Reading an Antibody Interface with an Anti-Sigma Factor Antagonist

The target is an anti-sigma factor antagonist. The site spans the end of a helix, an adjoining loop and strand, and the C-terminal tail. The binder is an antibody Fv. All structures and binding effects here are computed predictions, not laboratory measurements.

Target sequence: MNMNKNEKFTATTQVENGTCTVYLRGELDLSVAQDFRQVMEPLAVNEKQDLVMNLKDLKYIDSTGIGILLSILKTRHGMAAGFLVTEVPDQIQKLFDMTGIAKFFAAQENTQ

Starting design: VH: QVQLQESGPGLVKPSQTLSLTCSFSGFSPDESEASDGWIRQPSGKGLEWLAYIFYSGKTSYNPSLKSRLTISKDTSKNQVSLKITSVTAADTAVYFCARTTLSMRSYWGQGTLVTVSS VL: DIQMTQSTSSLSASVGDRVTITCRASQRISIRLAWYQQKPGKAVKLLIYYISRLASGVPSRFSGSGSGTDYTLTISSLQQEDFATYFCQQSYNRTVTFGQGTKLEIK

Here is the predicted structure of the unmutated complex.
């Protein structure tokens, strides 16, 4: 991606103790979808590590972005590999609630 | 509404093959894209996982029992089956089937008792 | 093979108590830790998955945590319906192992 596309959306990874965390930043929509699919494809099929999507810095996601996350979920579930979405911002959580997909991604965490 | 029902022989003689069937009903289409499995519990003891089969067709088996186990799925009948060959008294247990959906809902049957005895 | 150890087989407690049940994995298992509740005559119920995620319909008095290979299930204010046997479960690398279970009994 050129510098403007990189500033619009980034996906950066960190691997630690059998977990791969992907930090999403910016706006995930159709314009970046192909690049995002390419980055995620090898991670989605990696059975040797669990996959965590951190959405803390994600400002926007559309139906194309949601479809990619659902596709990754289905792939990971079919191989018994972990997939967890975490730190979902309030506006994105509202979108997940309204579209009926929150049950796949935003399960309540309780650590007390 | 949603039901998992185990069906089995009740009594099996040693050295025979134990065959179990789990019938699923009341699930929505999206909940049928799931992983299905078998777990057993000997009387007064803990839970022991046996096998699971994913909607992809991929299977996984308890390594200590793998040579004796076969799990299969018949999607036209909404059934998942388990066979255990060469049974002994150690295979006497309550057998449960279970389904885990994409949304991490977990459903278990009530279990069926299988006794291995002469 | 990954062993899950619940060193306490039985616990006695009263309604209103804070109860902690522990589980240890024989190796690191990533996020693949779950807790189940079993009562006689009822279907086994998933309470917690991925260490701390509350399963649908489970009361918020249940919580889960873990550090290294040690995991806990906590019930913050025990209710009459919580007397049951609790199992931890790992599902790392497509194998599944349960702990031996901890029976929670009324004092």
């Amino acid at each position: 991606m050129n510098m403007n596309k990189n500033e619009k959306f980034t996906a950066t990874t960190q691997v630690e103790n059998g977990t791969c965390t992907v930090y999403l930043r910016g706006e995930l929509d159709l314009s970046v979808a192909q690049d995002f699919r390419q980055v995620m494809e090898p991670l989605a099929v990696n059975e040797k590590q669990d996959l965590v999507m951190n959405l803390k810095d994600l400002k926007y996601i559309d139906s194309t972005g949601i479809g990619i996350l659902l596709s990754i979920l289905k792939t990971r579930h079919g191989m018994a590999a972990g997939f967890l979405v975490t730190e979902v911002p309030d506006q994105i959580q509202k979108l997940f609630d309204m579209t009926g997909i929150a049950k796949f991604f935003a399960a309540q965490e309780n650590t007390q | 509404q949603v039901q998992l029902q185990e069906s089995g022989p009740g009594l099996v003689k040693p050295s025979q093959t134990l065959s179990l069937t789990c019938s699923f009903s009341g699930f929505s289409p999206d909940e049928s894209e799931a992983s299905d499995g078998w777990i057993r519990q000997p009387s007064g003891k803990g839970l022991e996982w046996l096998a699971y089969i994913f909607y992809s067709g991929k299977t996984s088996y308890n390594p200590s029992l793998k040579s004796r186990l076969t799990i299969s799925k018949d999607t036209s009948k909404n059934q998942v089956s388990l066979k255990i060959t060469s049974v002994t008294a150690a295979d006497t247990a309550v057998y449960f089937c279970a389904r885990t959906t994409l949304s991490m809902r977990s459903y278990w049957g009530q279990g069926t008792l299988v006794t291995v005895s002469s | 093979d990954i062993q899950m150890t619940q060193s306490t087989s039985s616990l006695s407690a009263s309604v209103g108590d804070r109860v902690t049940i522990t589980c240890r994995a024989s190796q690191r298992i990533s996020i693949r830790l779950a807790w189940y509740q079993q009562k006689p005559g009822k279907a086994v119920k998933l309470l917690i998955y991925y260490i701390s995620r509350l399963a649908s319909g489970v009361p918020s008095r249940f919580s889960g945590s873990g550090s290294g290979t040690d995991y806990t299930l906590t019930i913050s204010s025990l209710q009459q319906e919580d007397f049951a046997t609790y199992f931890c479960q790992q599902s790392y690398n497509r194998t599944v192992t349960f702990g031996q279970g901890t029976k929670l009994e009324i004092k």

Binder residues carry H: for the heavy chain or L: for the light chain, and target residues have no prefix. Numbering runs sequentially along each chain rather than following an antibody scheme.

Q: Does H:K58I/L:R94G give better predicted affinity than the starting design has?

A: No, it is about equal, so the starting design stays. In CDR-H2, isoleucine gives up the salt bridge from H:K58 to E47 and only grazes G78. In CDR-L3, glycine loses the contact L:R94 makes with A80. Together, these two positive side chains appear dispensable here.

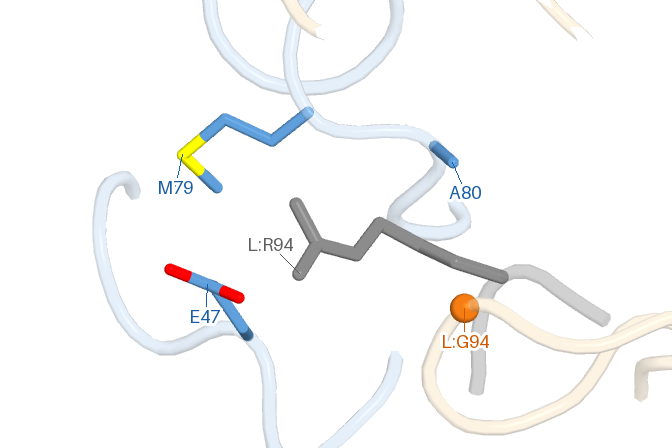
L:R94G beside E47, M79 and A80, with the old side chain gray, the new one orange and target residues blue. Here and below, any dashes link polar atoms that lie close in one sampled model; the discussion ignores those that don't recur across predictions.

Q: Does predicted binding rise after L:R53Y?

A: Yes, it rises, and this mutant becomes the best design so far. The CDR-L2 arginine lies against L84, A107 and E109, with a salt bridge to E109 and a hydrogen bond to the A107 backbone. Tyrosine loses both polar links but keeps all three neighbors and adds Q108. Nearby, L:L54 gains contact with N110. A broad ring probably suits this partly nonpolar surface better than a flexible, charged chain.

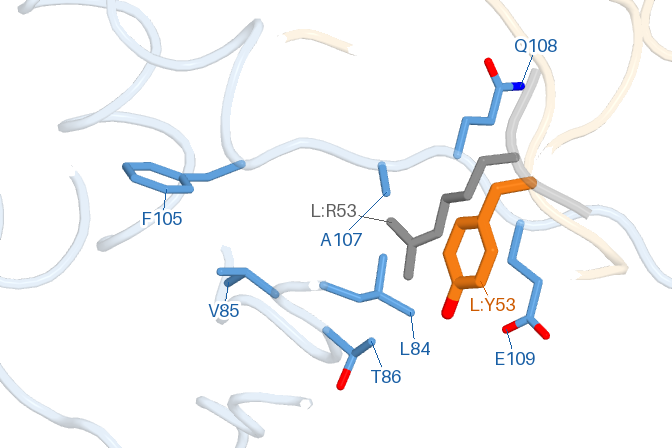
L:R53Y among L84, T86, A107, Q108 and E109.

Q: Would the L:L54Y mutant be expected to bind less well than the best design so far?

A: Yes, less well, so leucine stays. Both residues touch Q108 and N110 from CDR-L2 and share a backbone hydrogen bond with Q108. With tyrosine, however, L:S63 loses contact with T111, and L:G64 loses its backbone bond to N110. The larger ring may nudge the target's tail away from the framework.

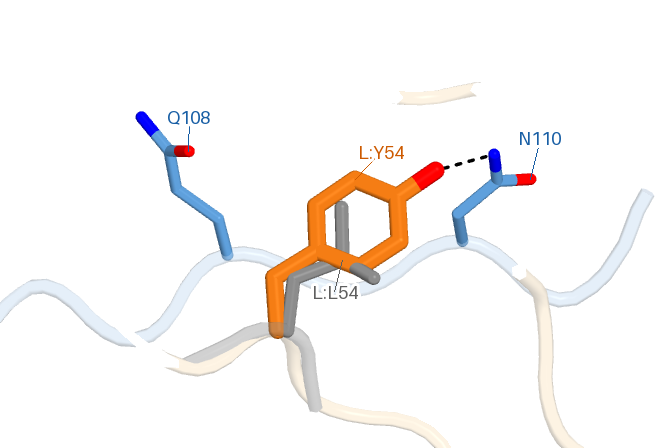
L:L54Y next to Q108 and N110.

Q: Does L:Y49W improve on the modelled affinity of the best design so far?

A: No, affinity is about equal, and the mutation is not kept. This framework tyrosine only brushes A107, whereas tryptophan rests on both L84 and A107. Meanwhile, L:R32 and L:Y50 lose their hydrogen bonds to the backbone at A80 and F83, respectively. The gains and losses may cancel.

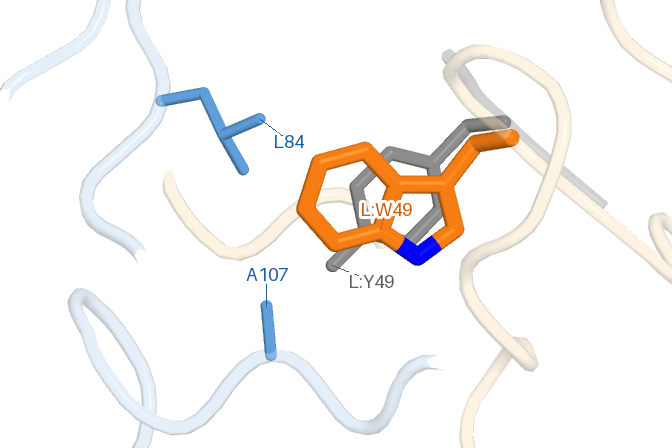
L:Y49W near L84 and A107.

Q: Does computed binding rise after L:T95I?

A: No, it stays flat, and threonine remains. Neither residue at this CDR-L3 position makes lasting contact with the target, so the added nonpolar surface presumably has nothing to cover. A hydrogen bond appears between L:Y53 and T86, with no evident benefit.

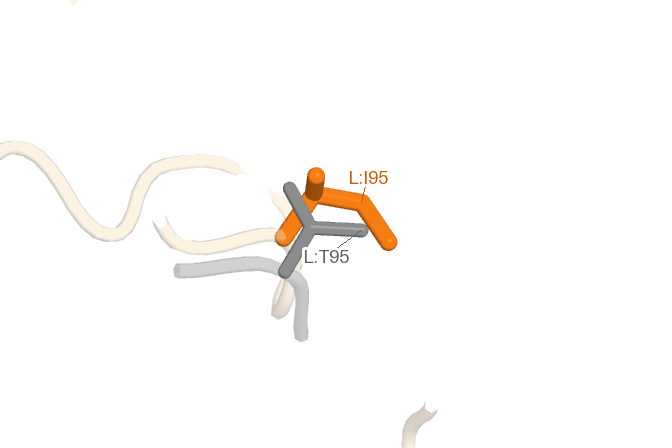
L:T95I, with no target residue close enough to be drawn.

Q: Would L:I31H weaken predicted binding relative to the best design so far?

A: Yes, it weakens it, so isoleucine stays. In CDR-L1, L:I31 rests against D50. Histidine keeps that contact and adds hydrogen bonds to T19 and D50, but across the interface CDR-H2 rearranges, and H:S56 loses its bond to the G78 backbone. Accommodating the ring may shift how the whole antibody sits. New hydrogen bonds need not be a net gain, since polar groups must shed water to form them.

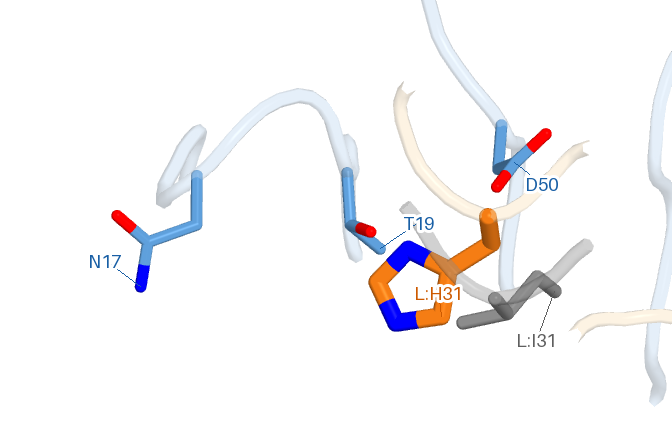
L:I31H alongside N17, T19 and D50.

Q: Does H:F54A give better predicted affinity than the best design so far has?

A: Yes, better affinity, and it is carried forward with L:R53Y. The CDR-H2 phenylalanine covers G78 and A80, while alanine touches M79. H:S56 gains a backbone-to-backbone bond with G78, and the H:E33 backbone bonds to H77, although H:Y55 lets go of K74 and H77. Removing the ring plausibly lets the heavy-chain backbone settle closer to the end of the helix.

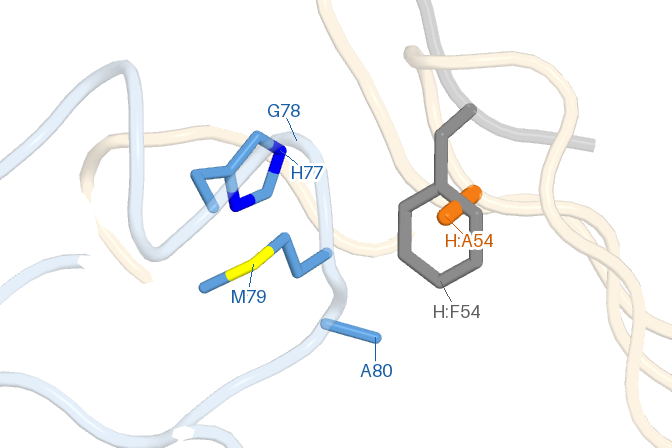
H:F54A facing H77, G78, M79 and A80.

Q: Would the H:Y55N mutant bind less well in the model than the best design so far?

A: No, about as well, and tyrosine is retained. With alanine next door, this CDR-H2 ring only skims G78, and asparagine likewise makes glancing contact with H77 and G78. There seems to be little left to lose at this position.

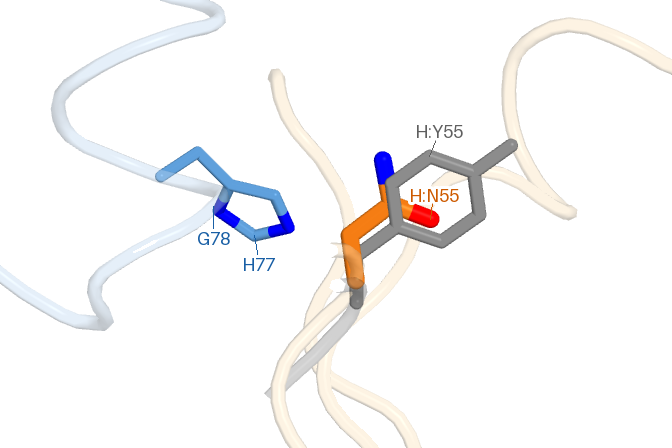
H:Y55N near H77 and G78.

Q: Does predicted binding rise after L:S52N?

A: No, it falls, so serine stays. Both CDR-L2 residues hydrogen-bond to E109 and pair with the N110 backbone. Serine also fits against E109, whereas the longer asparagine leans on T111. That close fit to E109 may matter even when the hydrogen bonds survive.

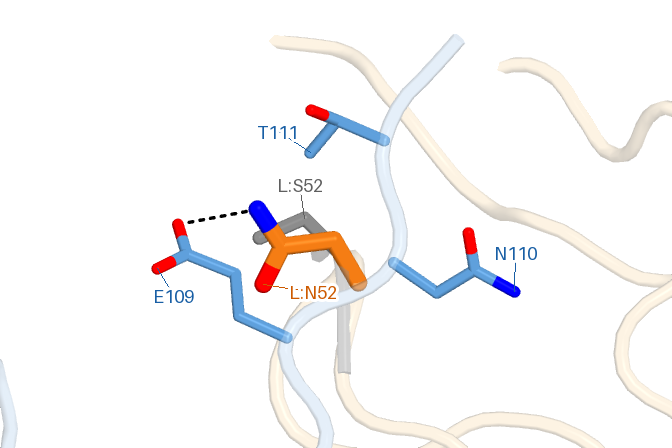
L:S52N beside E109, N110 and T111.

Q: Does L:V96T give better computed affinity than the best design so far has?

A: No, about equal affinity, and valine remains. These similarly shaped residues both lack stable target contact from CDR-L3. Elsewhere, L:Y50 gains contact with F83 and H:E33 loses its salt bridge to K74, with no clear net effect.

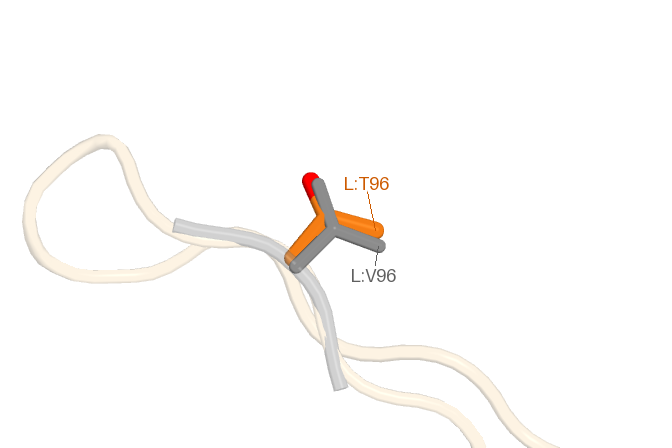
L:V96T, with no target residue near enough to show.

Q: Would the L:Y53L mutant be expected to bind less well than the best design so far?

A: Yes, less well, so tyrosine stays. Here the CDR-L2 ring spans L84, A107 and E109 and hydrogen-bonds to T86. Leucine reaches only E109, and neighboring L:L54 loses contact with N110. Since tyrosine outperforms both arginine and leucine, its advantage probably comes from its flat shape, its reach and perhaps its hydroxyl, beyond simple hydrophobicity.

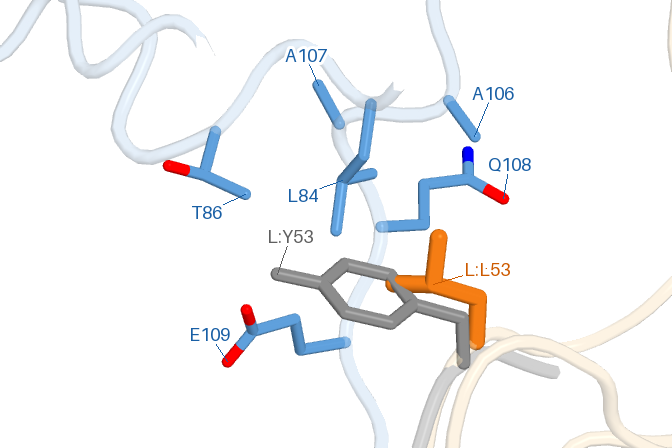
L:Y53L among L84, T86, A107 and E109.

Q: Does modelled binding rise after L:R32K?

A: No, it stays flat, and arginine is retained. In CDR-L1, L:R32 forms a salt bridge with D50. Lysine still touches D50 without that bridge, and adds contact with G82 and a hydrogen bond to the A80 backbone. One long, positive side chain apparently substitutes for the other through different contacts.

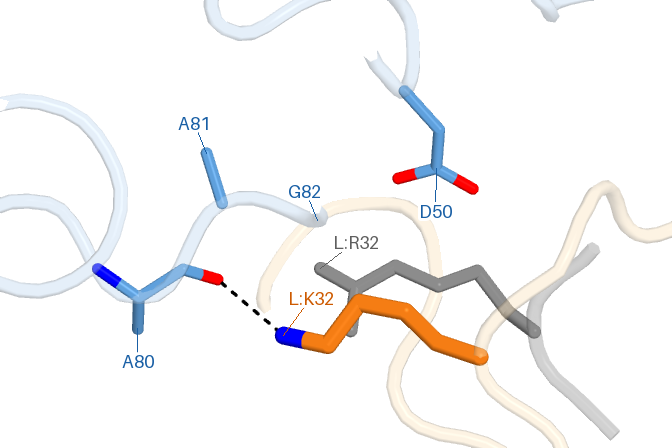
L:R32K next to D50, A80, A81 and G82.

Q: Does H:S35R/L:S30N give better predicted affinity than the best design so far has?

A: Yes, better affinity, and both mutations are carried forward. In CDR-H1, serine scarcely reaches H77, while arginine lies along H77 and A80 and hydrogen-bonds to the H77 backbone. Exposed carbonyls at the end of a helix generally suit a positive donor. In CDR-L1, asparagine trades serine's hydrogen bonds to T19 and D50 for one to the K48 backbone, and rests against D50. Elsewhere, H:L102 gains contact with L73, while H:S56 loses its bonds to G78. Neither mutation is tested alone, so the credit belongs to the pair.

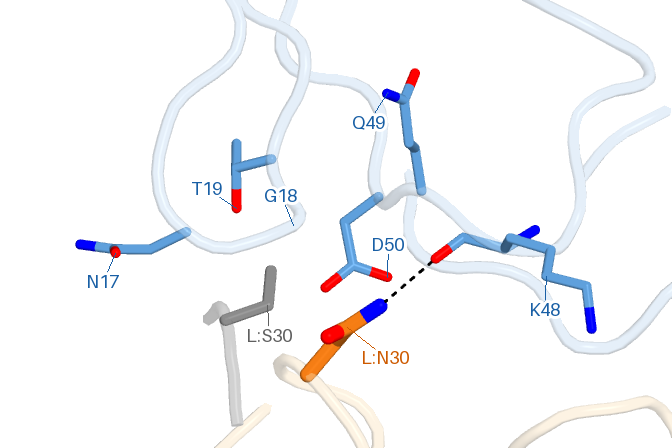
L:S30N near T19, K48, Q49 and D50.

Q: Would the H:D30S mutant bind less well in the model than the best design so far?

A: No, about as well, and aspartate stays. This CDR-H1 residue forms a salt bridge with K103, which serine hardly reaches. The bridge seems to contribute little, as is common when water competes for both charges.

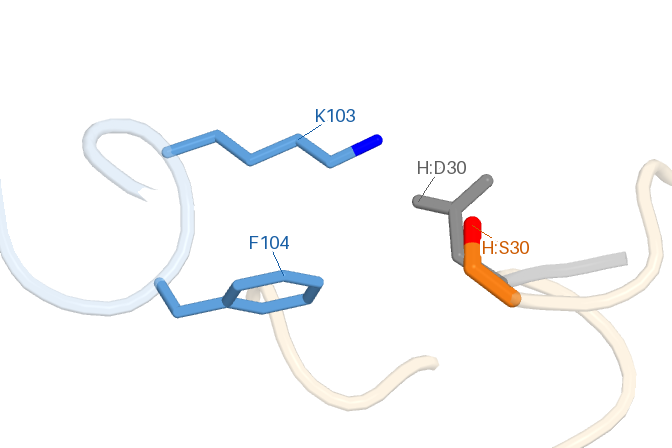
H:D30S beside K103 and F104.

Q: Does predicted binding rise after L:I31Y?

A: No, it falls sharply, and isoleucine is retained. L:I31 fits against D50 and G82, with its backbone bonded to D50. Tyrosine touches D50 and V52 but loses G82 and that bond. L:N30 also slips off D50, and L:Y92 loses its bond to the K48 backbone. Taken with the histidine mutant, this suggests that rings fit poorly at this point in CDR-L1.

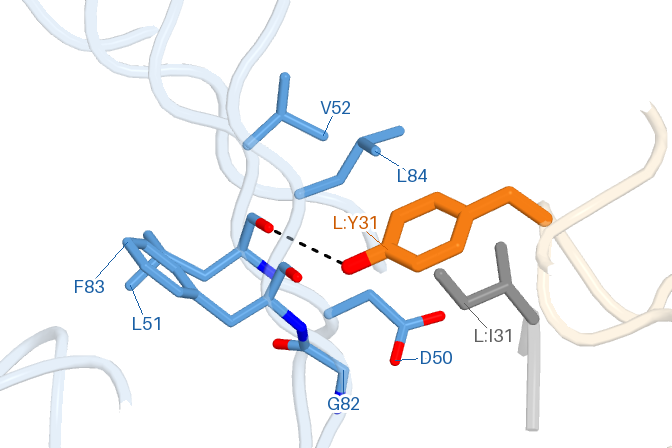
L:I31Y among D50, V52, G82 and L84.

Q: Does H:L102T/L:S52N improve on the computed affinity of the best design so far?

A: No, affinity is far poorer, and neither mutation is kept. In CDR-H3, H:L102 nestles among L73, K74, H77 and F104. The shorter, more polar threonine loses K74. In CDR-L2, asparagine again turns to T111, this time losing the hydrogen bond to E109 as well as the close fit. L:S52N is unfavorable alone in an earlier design, so the steeper drop suggests an added cost from threonine, though no mutant isolates it.

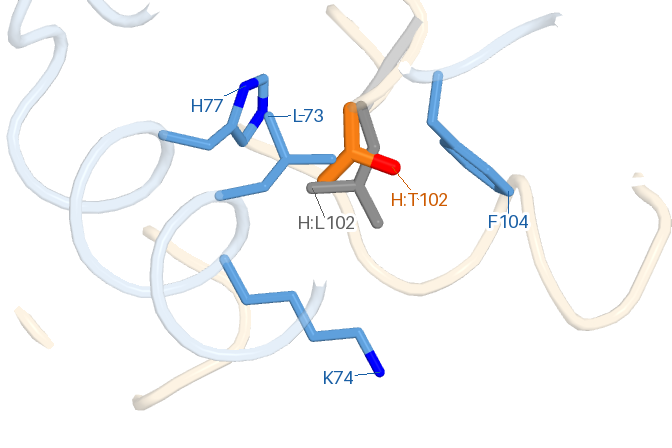
H:L102T surrounded by L73, K74, H77 and F104.

The best design overall is H:S35R/H:F54A/L:S30N/L:R53Y. It is predicted to bind far better than the starting design, and its interface is modelled with confidence.

Final design: VH: QVQLQESGPGLVKPSQTLSLTCSFSGFSPDESEARDGWIRQPSGKGLEWLAYIAYSGKTSYNPSLKSRLTISKDTSKNQVSLKITSVTAADTAVYFCARTTLSMRSYWGQGTLVTVSS VL: DIQMTQSTSSLSASVGDRVTITCRASQRINIRLAWYQQKPGKAVKLLIYYISYLASGVPSRFSGSGSGTDYTLTISSLQQEDFATYFCQQSYNRTVTFGQGTKLEIK

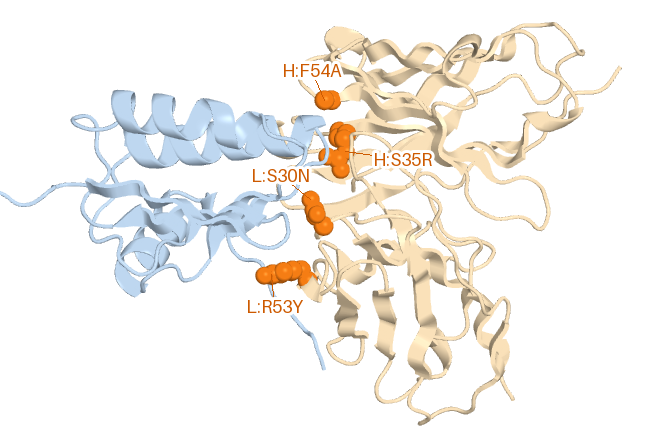
The final complex, with the target pale blue, the binder pale orange and side chains that differ from the start shown as orange spheres.

Along the target's strand and tail, the predictions favor tyrosine at L:53 to span L84, A107 and E109. It is best flanked by a small serine at L:52 and leucine at L:54, whose backbones pair with the tail. Near D50, they favor isoleucine at L:31 and accept either arginine or lysine at L:32.

At the end of the helix, they favor a small residue at H:54, along with arginine at H:35 when it is paired with asparagine at L:30. Leucine at H:102 appears worth keeping against L73, K74, H77 and F104, though that evidence comes from a double mutant.

The changes to avoid are rings at L:31, L:54 and H:54, asparagine at L:52, and loss of the ring at L:53. The salt bridge from H:D30 and the noncontacting positions L:95 and L:96 make little predicted difference in the mutants tried. Overall, the predictions favor side chains sized to let the antibody lie close to the target and hydrogen-bond to its backbone.